A binder at this site on a STAS/SEC14 domain-containing protein from Hymenobacter must satisfy two kinds of chemistry. Helices present nonpolar side chains to cover, while nearby charges and exposed backbone groups need polar partners to replace the water they lose.

Target sequence: MLDNPALLILGSTPALSVYYDAENQWLYADWQGAYKAGTAHRSAQLLVQCLQSYPCQKLLNSTLQVTSSWNGKEKWAGETLFPLLASFGIRYIACVYSKQWPARHSLDVAMEYTTQPFIVSFDDLATAYSWLQQTG

Starting antibody Fv: VH: EVQLVESGGGLVQPGGSLRLSCAASGFTLRRNAIHWVRQAPGKGLEWVAKIYPGSGGTYYADSVKGRFTISADTSKNTAYLQMNSLRAEDTAVYYCSRTDLRDVDLALDYWGQGTLVTVSS VL: DIQMTQSPSSLSASVGDRVTITCRASQDDEIVVAWYQQKPGKAPKLLIYSDDDLASGVPSRFSGSRSGTDFTLTISSLQPEDFATYYCQQAWDSAPYTFGQGTKVEIK

Backbone model:
């Protein structure tokens, strides 16, 4: 991620900042903090709005800075959020694990519910970034 | 104008099969979710199934899982509900409806007029 | 699965009355509720989504609100065309997207 001057911030919520990476032509979703009620709905709205304005097939999805479990939203993420993004053209997602065990576990649980799009999880942002560049 | 039109209902014996169709016009299926919702005579609404035609994901109520299959053909702008191993309790008016995925919640903003399925000996 | 318990099952009211219908979710979860109106022999019609947002073309006398797991549909001044059955639905989390049992609003 990192310091990339080609990143354009598209919007944010308290839990999520979304950027367009103009060099790679993908969205970068940077999640942070402990999960709070209402986060899922507002963040999904932001992501869909960004995909309508900046159509792309790839998403770099970082949960590195997430500090809590997703409080039961793992099934929603797998069965609703990810298929929603696929319906707007996302074909590949690189997910980055949190360092915090509860948040890390939540991603694993969400993947158990997920069939679309194609998602791979990574322990660090640089590896996820490189994989996403070479995919598709 | 957004429209959904169901067809394929009728009288069928227990254990039989029917295939319902939901023809959409005024919007394309790819950016929408399609749902089937049923209503037994004199009863309330029961959600049955959902498909994301753009990604292909399908989801079912426990009462129909393994017996019903939802599908979509985006080239015909039509969704389907294949109903197998029908039971008397499946007797209902079947509605198709849609969720506009731009709104992100799964509210059902347009509904067809329904097609009656009667499962009786 | 999230259960939606709707009350009352029926009510009688006069034109001009304020009517309140309540729906309770079985879990204190961040769910989102939609409300529908259904007249006899007709398909349901969306009234409210995201707890309190009016659907397109719905009169402003309809409003929605929530307090914890309690969701409320209010009709501020009942009109003749509002005599119908009303349903809430869990419309956000994950399948199944369950409905309440319905509330029939009848002419007093």
């Amino acid at each position: 991620m990192l310091d990339n001057p080609a990143l354009l911030i598209l919007g944010s919520t308290p839990a999520l900042s979304v950027y367009y990476d103009a060099e790679n032509q993908w969205l970068y979703a940077d999640w942070q903090g402990a999960y709070k009620a209402g986060t899922a709905h507002r963040s999904a709205q932001l992501l869909v709005q960004c995909l309508q304005s900046y159509p792309c097939q790839k998403l770099l999805n970082s949960t590195l800075q997430v500090t809590s479990s997703w409080n039961g939203k793992e099934k929603w993420a797998g069965e609703t959020l990810f298929p929603l993004l696929a319906s707007f053209g996302i074909r590949y997602i690189a997910c980055v694990y949190s360092k915090q065990w509860p948040a890390r576990h939540s991603l694993d649980v969400a993947m158990e519910y997920t069939t679309q799009p194609f998602i791979v999880s990574f322990d660090d942002l640089a590896t996820a970034y490189s994989w996403l560049q070479q995919t598709g | 104008e957004v429209q959904l039109v169901e067809s394929g209902g009728g009288l069928v014996q227990p254990g039989g099969s029917l295939r319902l169709s939901c023809a959409a016009s005024g919007f394309t299926l790819r950016r929408n979710a399609i749902h089937w919702v049923r209503q037994a005579p004199g009863k309330g609404l029961e959600w049955v199934a959902k498909i994301y035609p753009g990604s292909g994901g399908t989801y079912y109520a426990d009462s129909v899982k393994g017996r019903f299959t939802i599908s979509a053909d985006t080239s015909k702008n039509t969704a389907y509900l294949q109903m197998n191993s029908l039971r008397a309790e499946d007797t209902a008016v079947y509605y198709c409806s849609r969720t506009d995925l731009r709104d992100v919640d799964l509210a059902l903003d347009y509904w067809g007029q329904g097609t009656l399925v009667t499962v009786s000996s | 699965d999230i259960q939606m318990t709707q009350s009352p099952s029926s009510l009688s009211a006069s034109v001009g009355d304020r009517v309140t219908i309540t729906c309770r979710a079985s879990q204190d979860d961040e769910i989102v509720v939609a409300w529908y109106q259904q007249k006899p022999g007709k398909a349901p019609k969306l009234l409210i989504y995201s707890d309190d947002d009016l659907a397109s073309g719905v009169p402003s006398r309809f409003s929605g609100s929530r307090s914890g797991t309690d969701f409320t549909l209010t009709i501020s001044s009942l009109q003749p065309e509002d005599f119908a059955t009303y349903y809430c639905q869990q419309a956000w989390d994950s399948a199944p997207y369950t409905f309440g049992q319905g509330t029939k609003v009848e002419i007093k």

Numbering runs sequentially along each chain, without an antibody scheme. All structures and binding effects described here are predicted by computation, and none is measured.

## Trial 1: Both CDR3 loops

Heavy-chain Arg102→His and Val104→Met accompany light-chain Ala95→His. Arg102 rests on target Phe88, Val104 meets target His41, Ala44, Gln45 and Val48, and Ala95's backbone hydrogen-bonds to target Lys75. The variant ranks far lower than the starting design. No reliable pose emerges, so the cause is uncertain, though methionine may be too long for valine's niche.

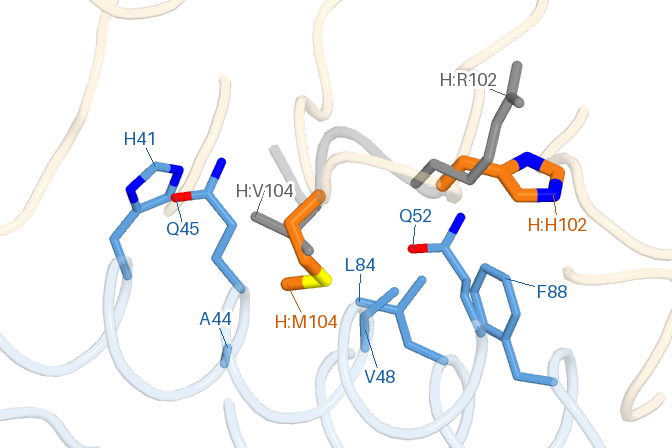
Heavy-chain Val104→Met and Arg102→His near target His41, Val48 and Phe88, with old side chains gray, new ones orange and target residues blue. Only one of the repeated predictions is pictured each time, with dashes for its possible hydrogen bonds; the discussion ignores those that don't recur across predictions.

## Trial 2: Heavy-chain position 52

Tyr52→Phe removes the hydroxyl from a CDR-H2 ring lying against target Pro83. The design ranks higher and becomes the running best. Phenylalanine keeps the contact, and heavy-chain Ser55 now reaches Pro83 too. The hydroxyl, which had no target hydrogen bond, may have been costly to bury.

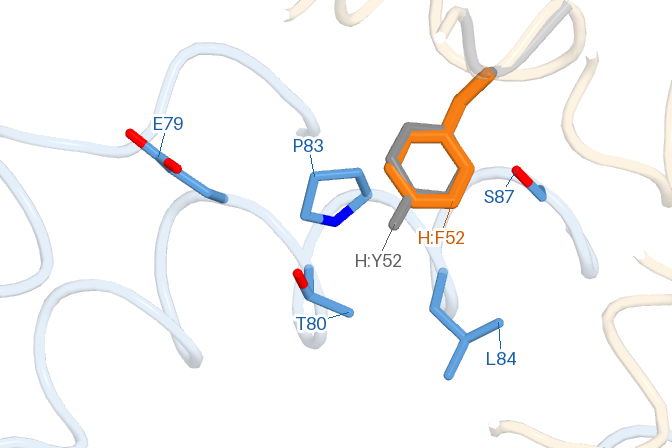
Heavy-chain Tyr52→Phe beside target Thr80, Pro83 and Leu84.

## Trial 3: Heavy-chain position 103

Asp103→Phe replaces a CDR-H3 acid that only grazes target Gln45. The ranking is essentially unchanged, and the running best stays. The ring finds no lasting partner on the target, which probably explains why its added surface brings no gain.

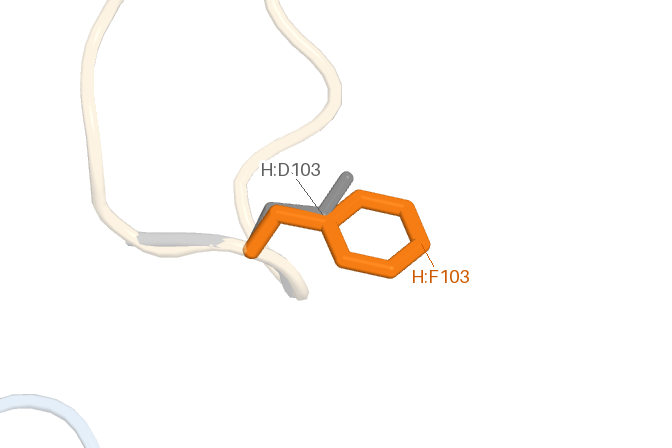
Heavy-chain Asp103→Phe, with no target residue near enough to draw.

## Trial 4: Across the heavy-chain loops

Heavy-chain Arg30→Ser, Phe52→Tyr and Asp103→Leu alter residues that respectively brush target Ser87, cover Pro83 and graze Gln45. This combination ranks lower and is dropped. Ser30 and Tyr52 keep their predecessors' contacts, while Leu103 makes no steady one. Heavy-chain Ser55 loses target Pro83, and light-chain Glu30 shifts toward target Ala40 and His41. The restored hydroxyl is a plausible cause, though not isolated here.

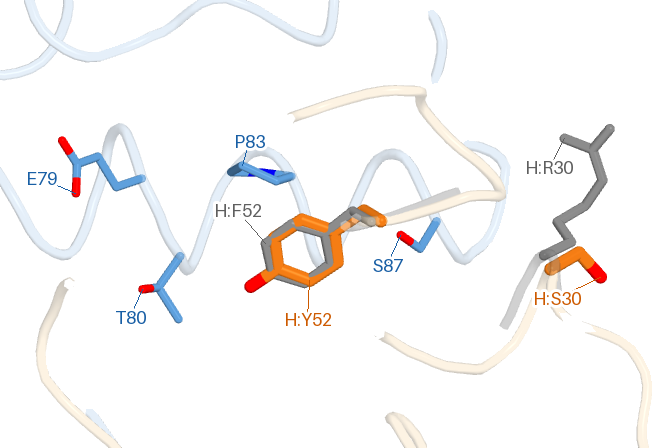
Heavy-chain Phe52→Tyr and Arg30→Ser near target Pro83 and Ser87.

## Trial 5: CDR-H1, CDR-H2 and CDR-L3

Heavy-chain Arg30→Leu and Ser55→Ile join light-chain Trp92→Asn. Arg30 skims target Ser87, Ser55 touches target Pro83 and Gln116, and Trp92 spans target Ala40, His41 and Trp76. Ranking far lower, the variant is discarded. Its placement is uncertain. A small amide could hardly replace the indole's broad surface, but the other mutations may share responsibility.

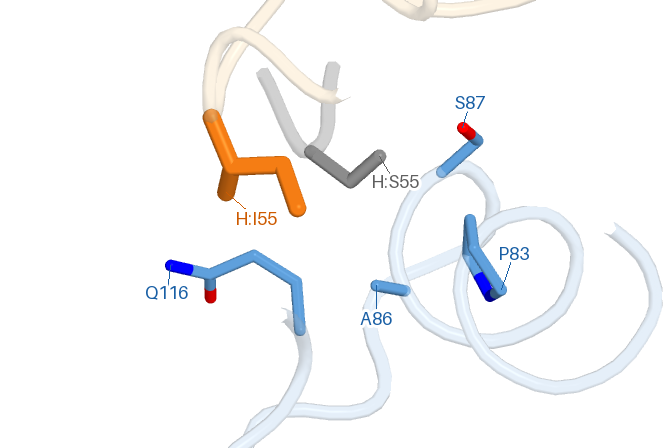
Heavy-chain Ser55→Ile, overlaid on the earlier design's pose, near target Pro83, Ala86 and Gln116.

## Trial 6: Heavy-chain position 101

Leu101→Phe enlarges a CDR-H3 side chain nestled against target Leu84 and Phe88. On its own, this mutation ranks far lower, leaving the running best in place. The complex can no longer be modelled with confidence. Both residues are hydrophobic, so shape is the likely problem: a rigid ring may not fit where branched leucine does.

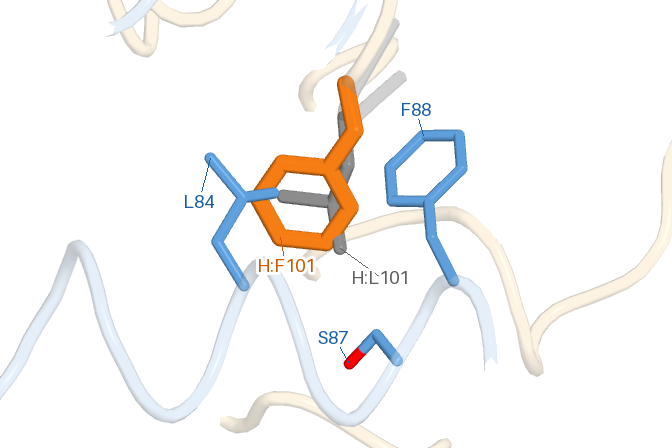
Heavy-chain Leu101→Phe beside target Leu84, Ser87 and Phe88.

## Trial 7: Light-chain position 30

Glu30→Asp shortens a CDR-L1 acid that hydrogen-bonds to target Tyr35 and the Gly38 backbone while touching Ala37 and Lys73. The variant ranks higher and is carried forward. Aspartate preserves these contacts, and its backbone regains a hydrogen bond to Lys73 seen in the starting design. The shorter side chain probably holds the same charge in place with less flexibility to lose.

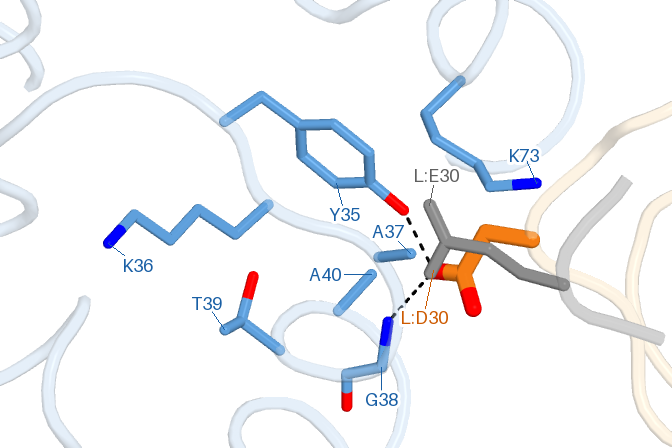
Light-chain Glu30→Asp among target Tyr35, Ala37, Gly38 and Lys73.

## Trial 8: CDR-H2 and the base of CDR-H3

The heavy chain receives Gly54→Ser, Ser55→Val and Thr99→Ser. Gly54 lies at the fringe of target Ser87, Ser55 now rests on target Ala86, and Thr99 has no steady contact. Together they rank higher, and all are kept. Ser54 hydrogen-bonds to Ser87, Val55 covers both Ala86 and Gln116, and Ser99 remains clear of the target. Either the new bond or the wider packing could explain the gain.

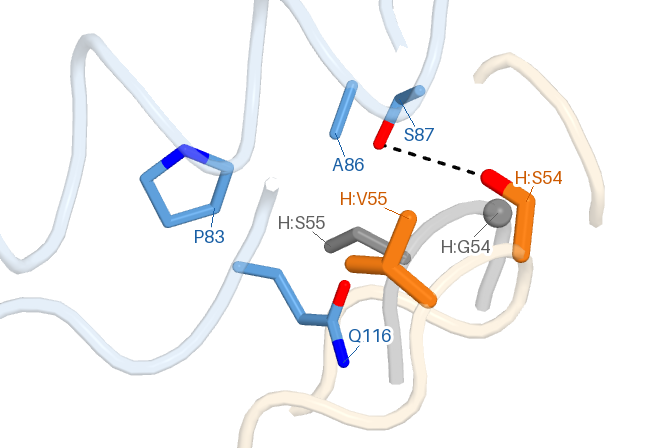
Heavy-chain Ser55→Val and Gly54→Ser near target Ala86, Ser87 and Gln116.

## Trial 9: Heavy-chain position 52 again

Phe52→Tyr, alone this time, returns the hydroxyl to the ring on target Pro83. The result ranks lower, so phenylalanine stays. Tyrosine still meets Pro83, but heavy-chain Tyr59 loses its hydrogen bond to the target Glu79 backbone, and heavy-chain Val104 loses target Leu84. Accommodating the hydroxyl seems to disturb neighboring contacts.

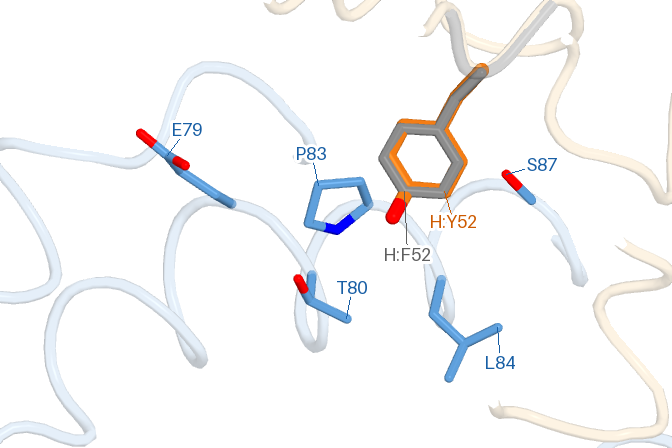
Heavy-chain Phe52→Tyr near target Glu79, Pro83 and Leu84.

## Trial 10: Polar residues on both chains

Heavy-chain Arg31→Ser and Ser54→Thr come with light-chain Asp30→Glu. Arg31 leans on target Phe88, Ser54 bonds to target Ser87, and Asp30 engages target Tyr35, Ala37, Gly38 and Lys73. The set ranks lower and is not retained. Ser31 still touches Phe88, but Thr54 forfeits the hydrogen bond. Glu30 reaches the target backbone at Ala40 and His41 while losing Ala37 and its backbone bond to Lys73. This fits a preference for aspartate, although the mutations cannot be separated.

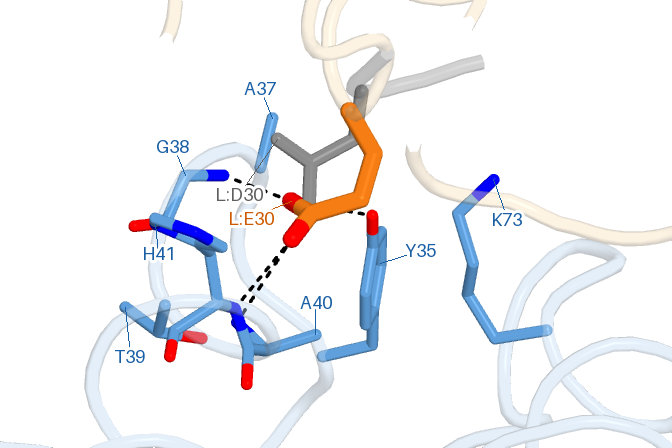
Light-chain Asp30→Glu near target Tyr35, Gly38, Ala40, His41 and Lys73.

## Trial 11: Heavy-chain positions 31, 59 and 101

Arg31→Asp, Tyr59→Phe and Leu101→Tyr are made together. Arg31 touches target Phe88, Tyr59 lies against target Glu79 and bonds to its backbone, and Leu101 meets target Leu84 and Phe88. The design ranks far lower, and the running best stands. Asp31 and Phe59 lose steady contact, Tyr101 retains only Phe88, and CDR-H2 slips from several partners. A ring at 101 is again suspect, as is removing a hydroxyl that had a bonding partner.

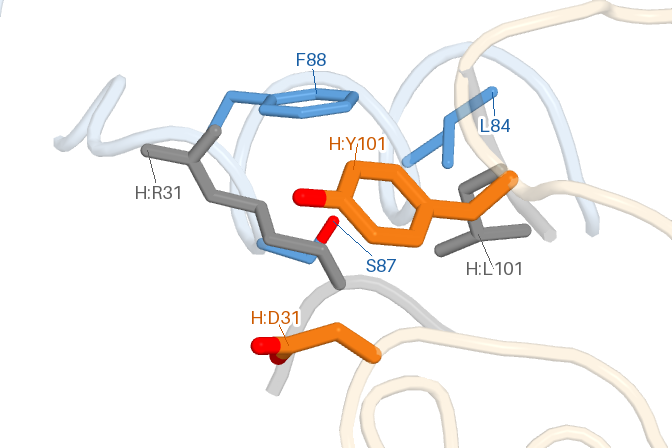
Heavy-chain Leu101→Tyr and Arg31→Asp near target Leu84, Ser87 and Phe88.

## Trial 12: Light-chain position 29

Asp29→Leu changes a CDR-L1 residue whose backbone hydrogen-bonds to target Lys73. It ranks about level with the running best and is not adopted. Leucine keeps the bond and adds contact with target Gly72. Because the bond uses the main chain, the side chain may matter little.

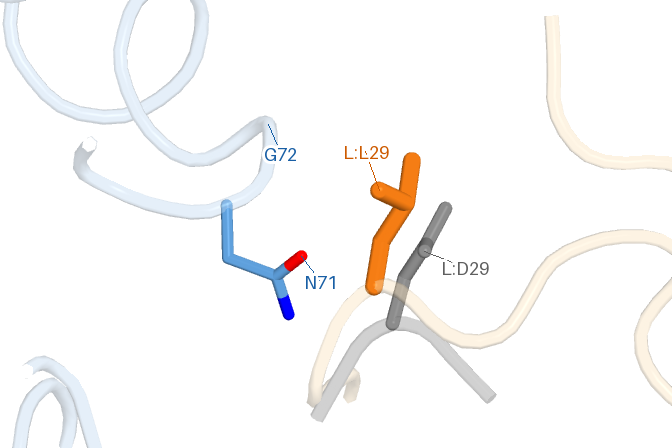
Light-chain Asp29→Leu beside target Asn71 and Gly72.

## Trial 13: Around target Ser87 and His41

Heavy-chain Ser54→Arg and Asp105→Glu are combined with light-chain Val32→Leu. Ser54 bonds to target Ser87, while Asp105 grazes target His41 and Val32 rests against it. The variant ranks higher and takes over as the running best. Arg54 lies along Ser87 and bonds to its backbone, whereas Glu105 and Leu32 keep their predecessors' contacts. Arginine may suit the exposed carbonyls at this helix end, but its contribution is not isolated.

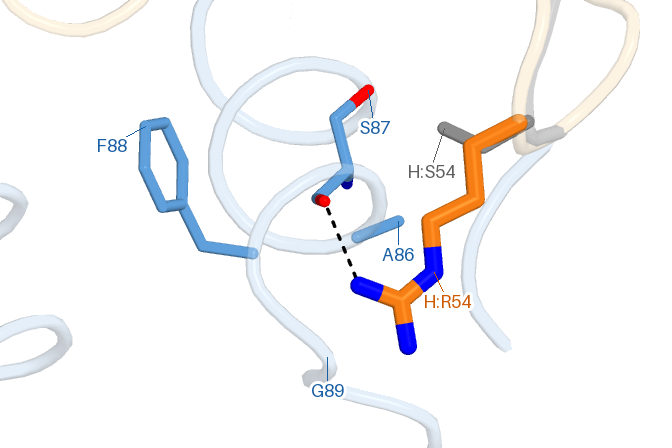
Heavy-chain Ser54→Arg near target Ala86, Ser87, Phe88 and Gly89.

## Trial 14: Three amide side chains

Heavy-chain Lys50→Asn accompanies light-chain Asp30→Asn and Ser94→Gln. Lys50 skirts target Glu79 and Thr80, Ser94 touches target Lys75, and Asp30 now adds a salt bridge with target Lys73 to its hydrogen bonds. This variant ranks far lower and is set aside. No dependable pose is found. Neutral asparagine cannot form that salt bridge, which is one possible cause.

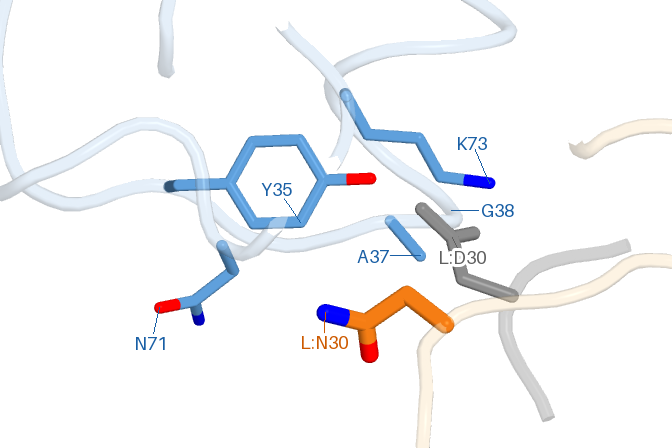
Light-chain Asp30→Asn near target Tyr35, Gly38 and Lys73.

## What the target asks of a binder

The best design overall comes from trial 13, ranks far higher than the start and has a confidently predicted interface. It carries heavy-chain Tyr52→Phe, Gly54→Arg, Ser55→Val, Thr99→Ser and Asp105→Glu, with light-chain Glu30→Asp and Val32→Leu.

Final sequence: VH: EVQLVESGGGLVQPGGSLRLSCAASGFTLRRNAIHWVRQAPGKGLEWVAKIFPRVGGTYYADSVKGRFTISADTSKNTAYLQMNSLRAEDTAVYYCSRSDLRDVELALDYWGQGTLVTVSS VL: DIQMTQSPSSLSASVGDRVTITCRASQDDDILVAWYQQKPGKAPKLLIYSDDDLASGVPSRFSGSRSGTDFTLTISSLQPEDFATYYCQQAWDSAPYTFGQGTKVEIK

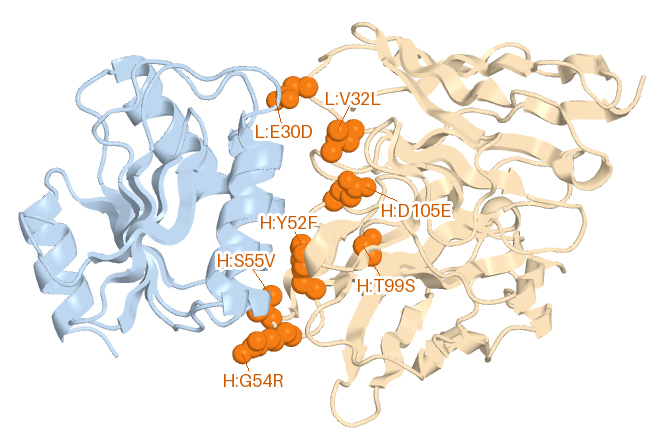
The final complex, with the target pale blue, the binder pale orange and side chains that differ from the start as orange spheres.

On the helices, the predictions favor closely fitted nonpolar side chains: heavy-chain Phe52 on target Pro83, Leu101 against Leu84 and Phe88, and Val104 among Ala44, Gln45, Val48 and Leu84. Heavy-chain Arg31 and Arg102 also lean on Phe88, while light-chain Trp92 covers target Ala40, His41 and Trp76.

At the polar sites, they favor a short acid at light-chain 30, facing target Tyr35, Gly38 and Lys73, with light-chain Asp28 and Asp93 also pairing with that lysine. Heavy-chain Tyr59 and Arg54 donate hydrogen bonds to the target backbone at Glu79 and Ser87.

The predictions argue most directly against a ring at heavy-chain 101, a ring hydroxyl at heavy-chain 52 and the longer acid at light-chain 30. Shrinking light-chain Trp92, neutralizing light-chain Asp30 or removing the heavy-chain Tyr59 hydroxyl also looks risky, though each was tried only in combination. The hydrophobic replacements tried singly at heavy-chain 103 and light-chain 29 bring no predicted gain.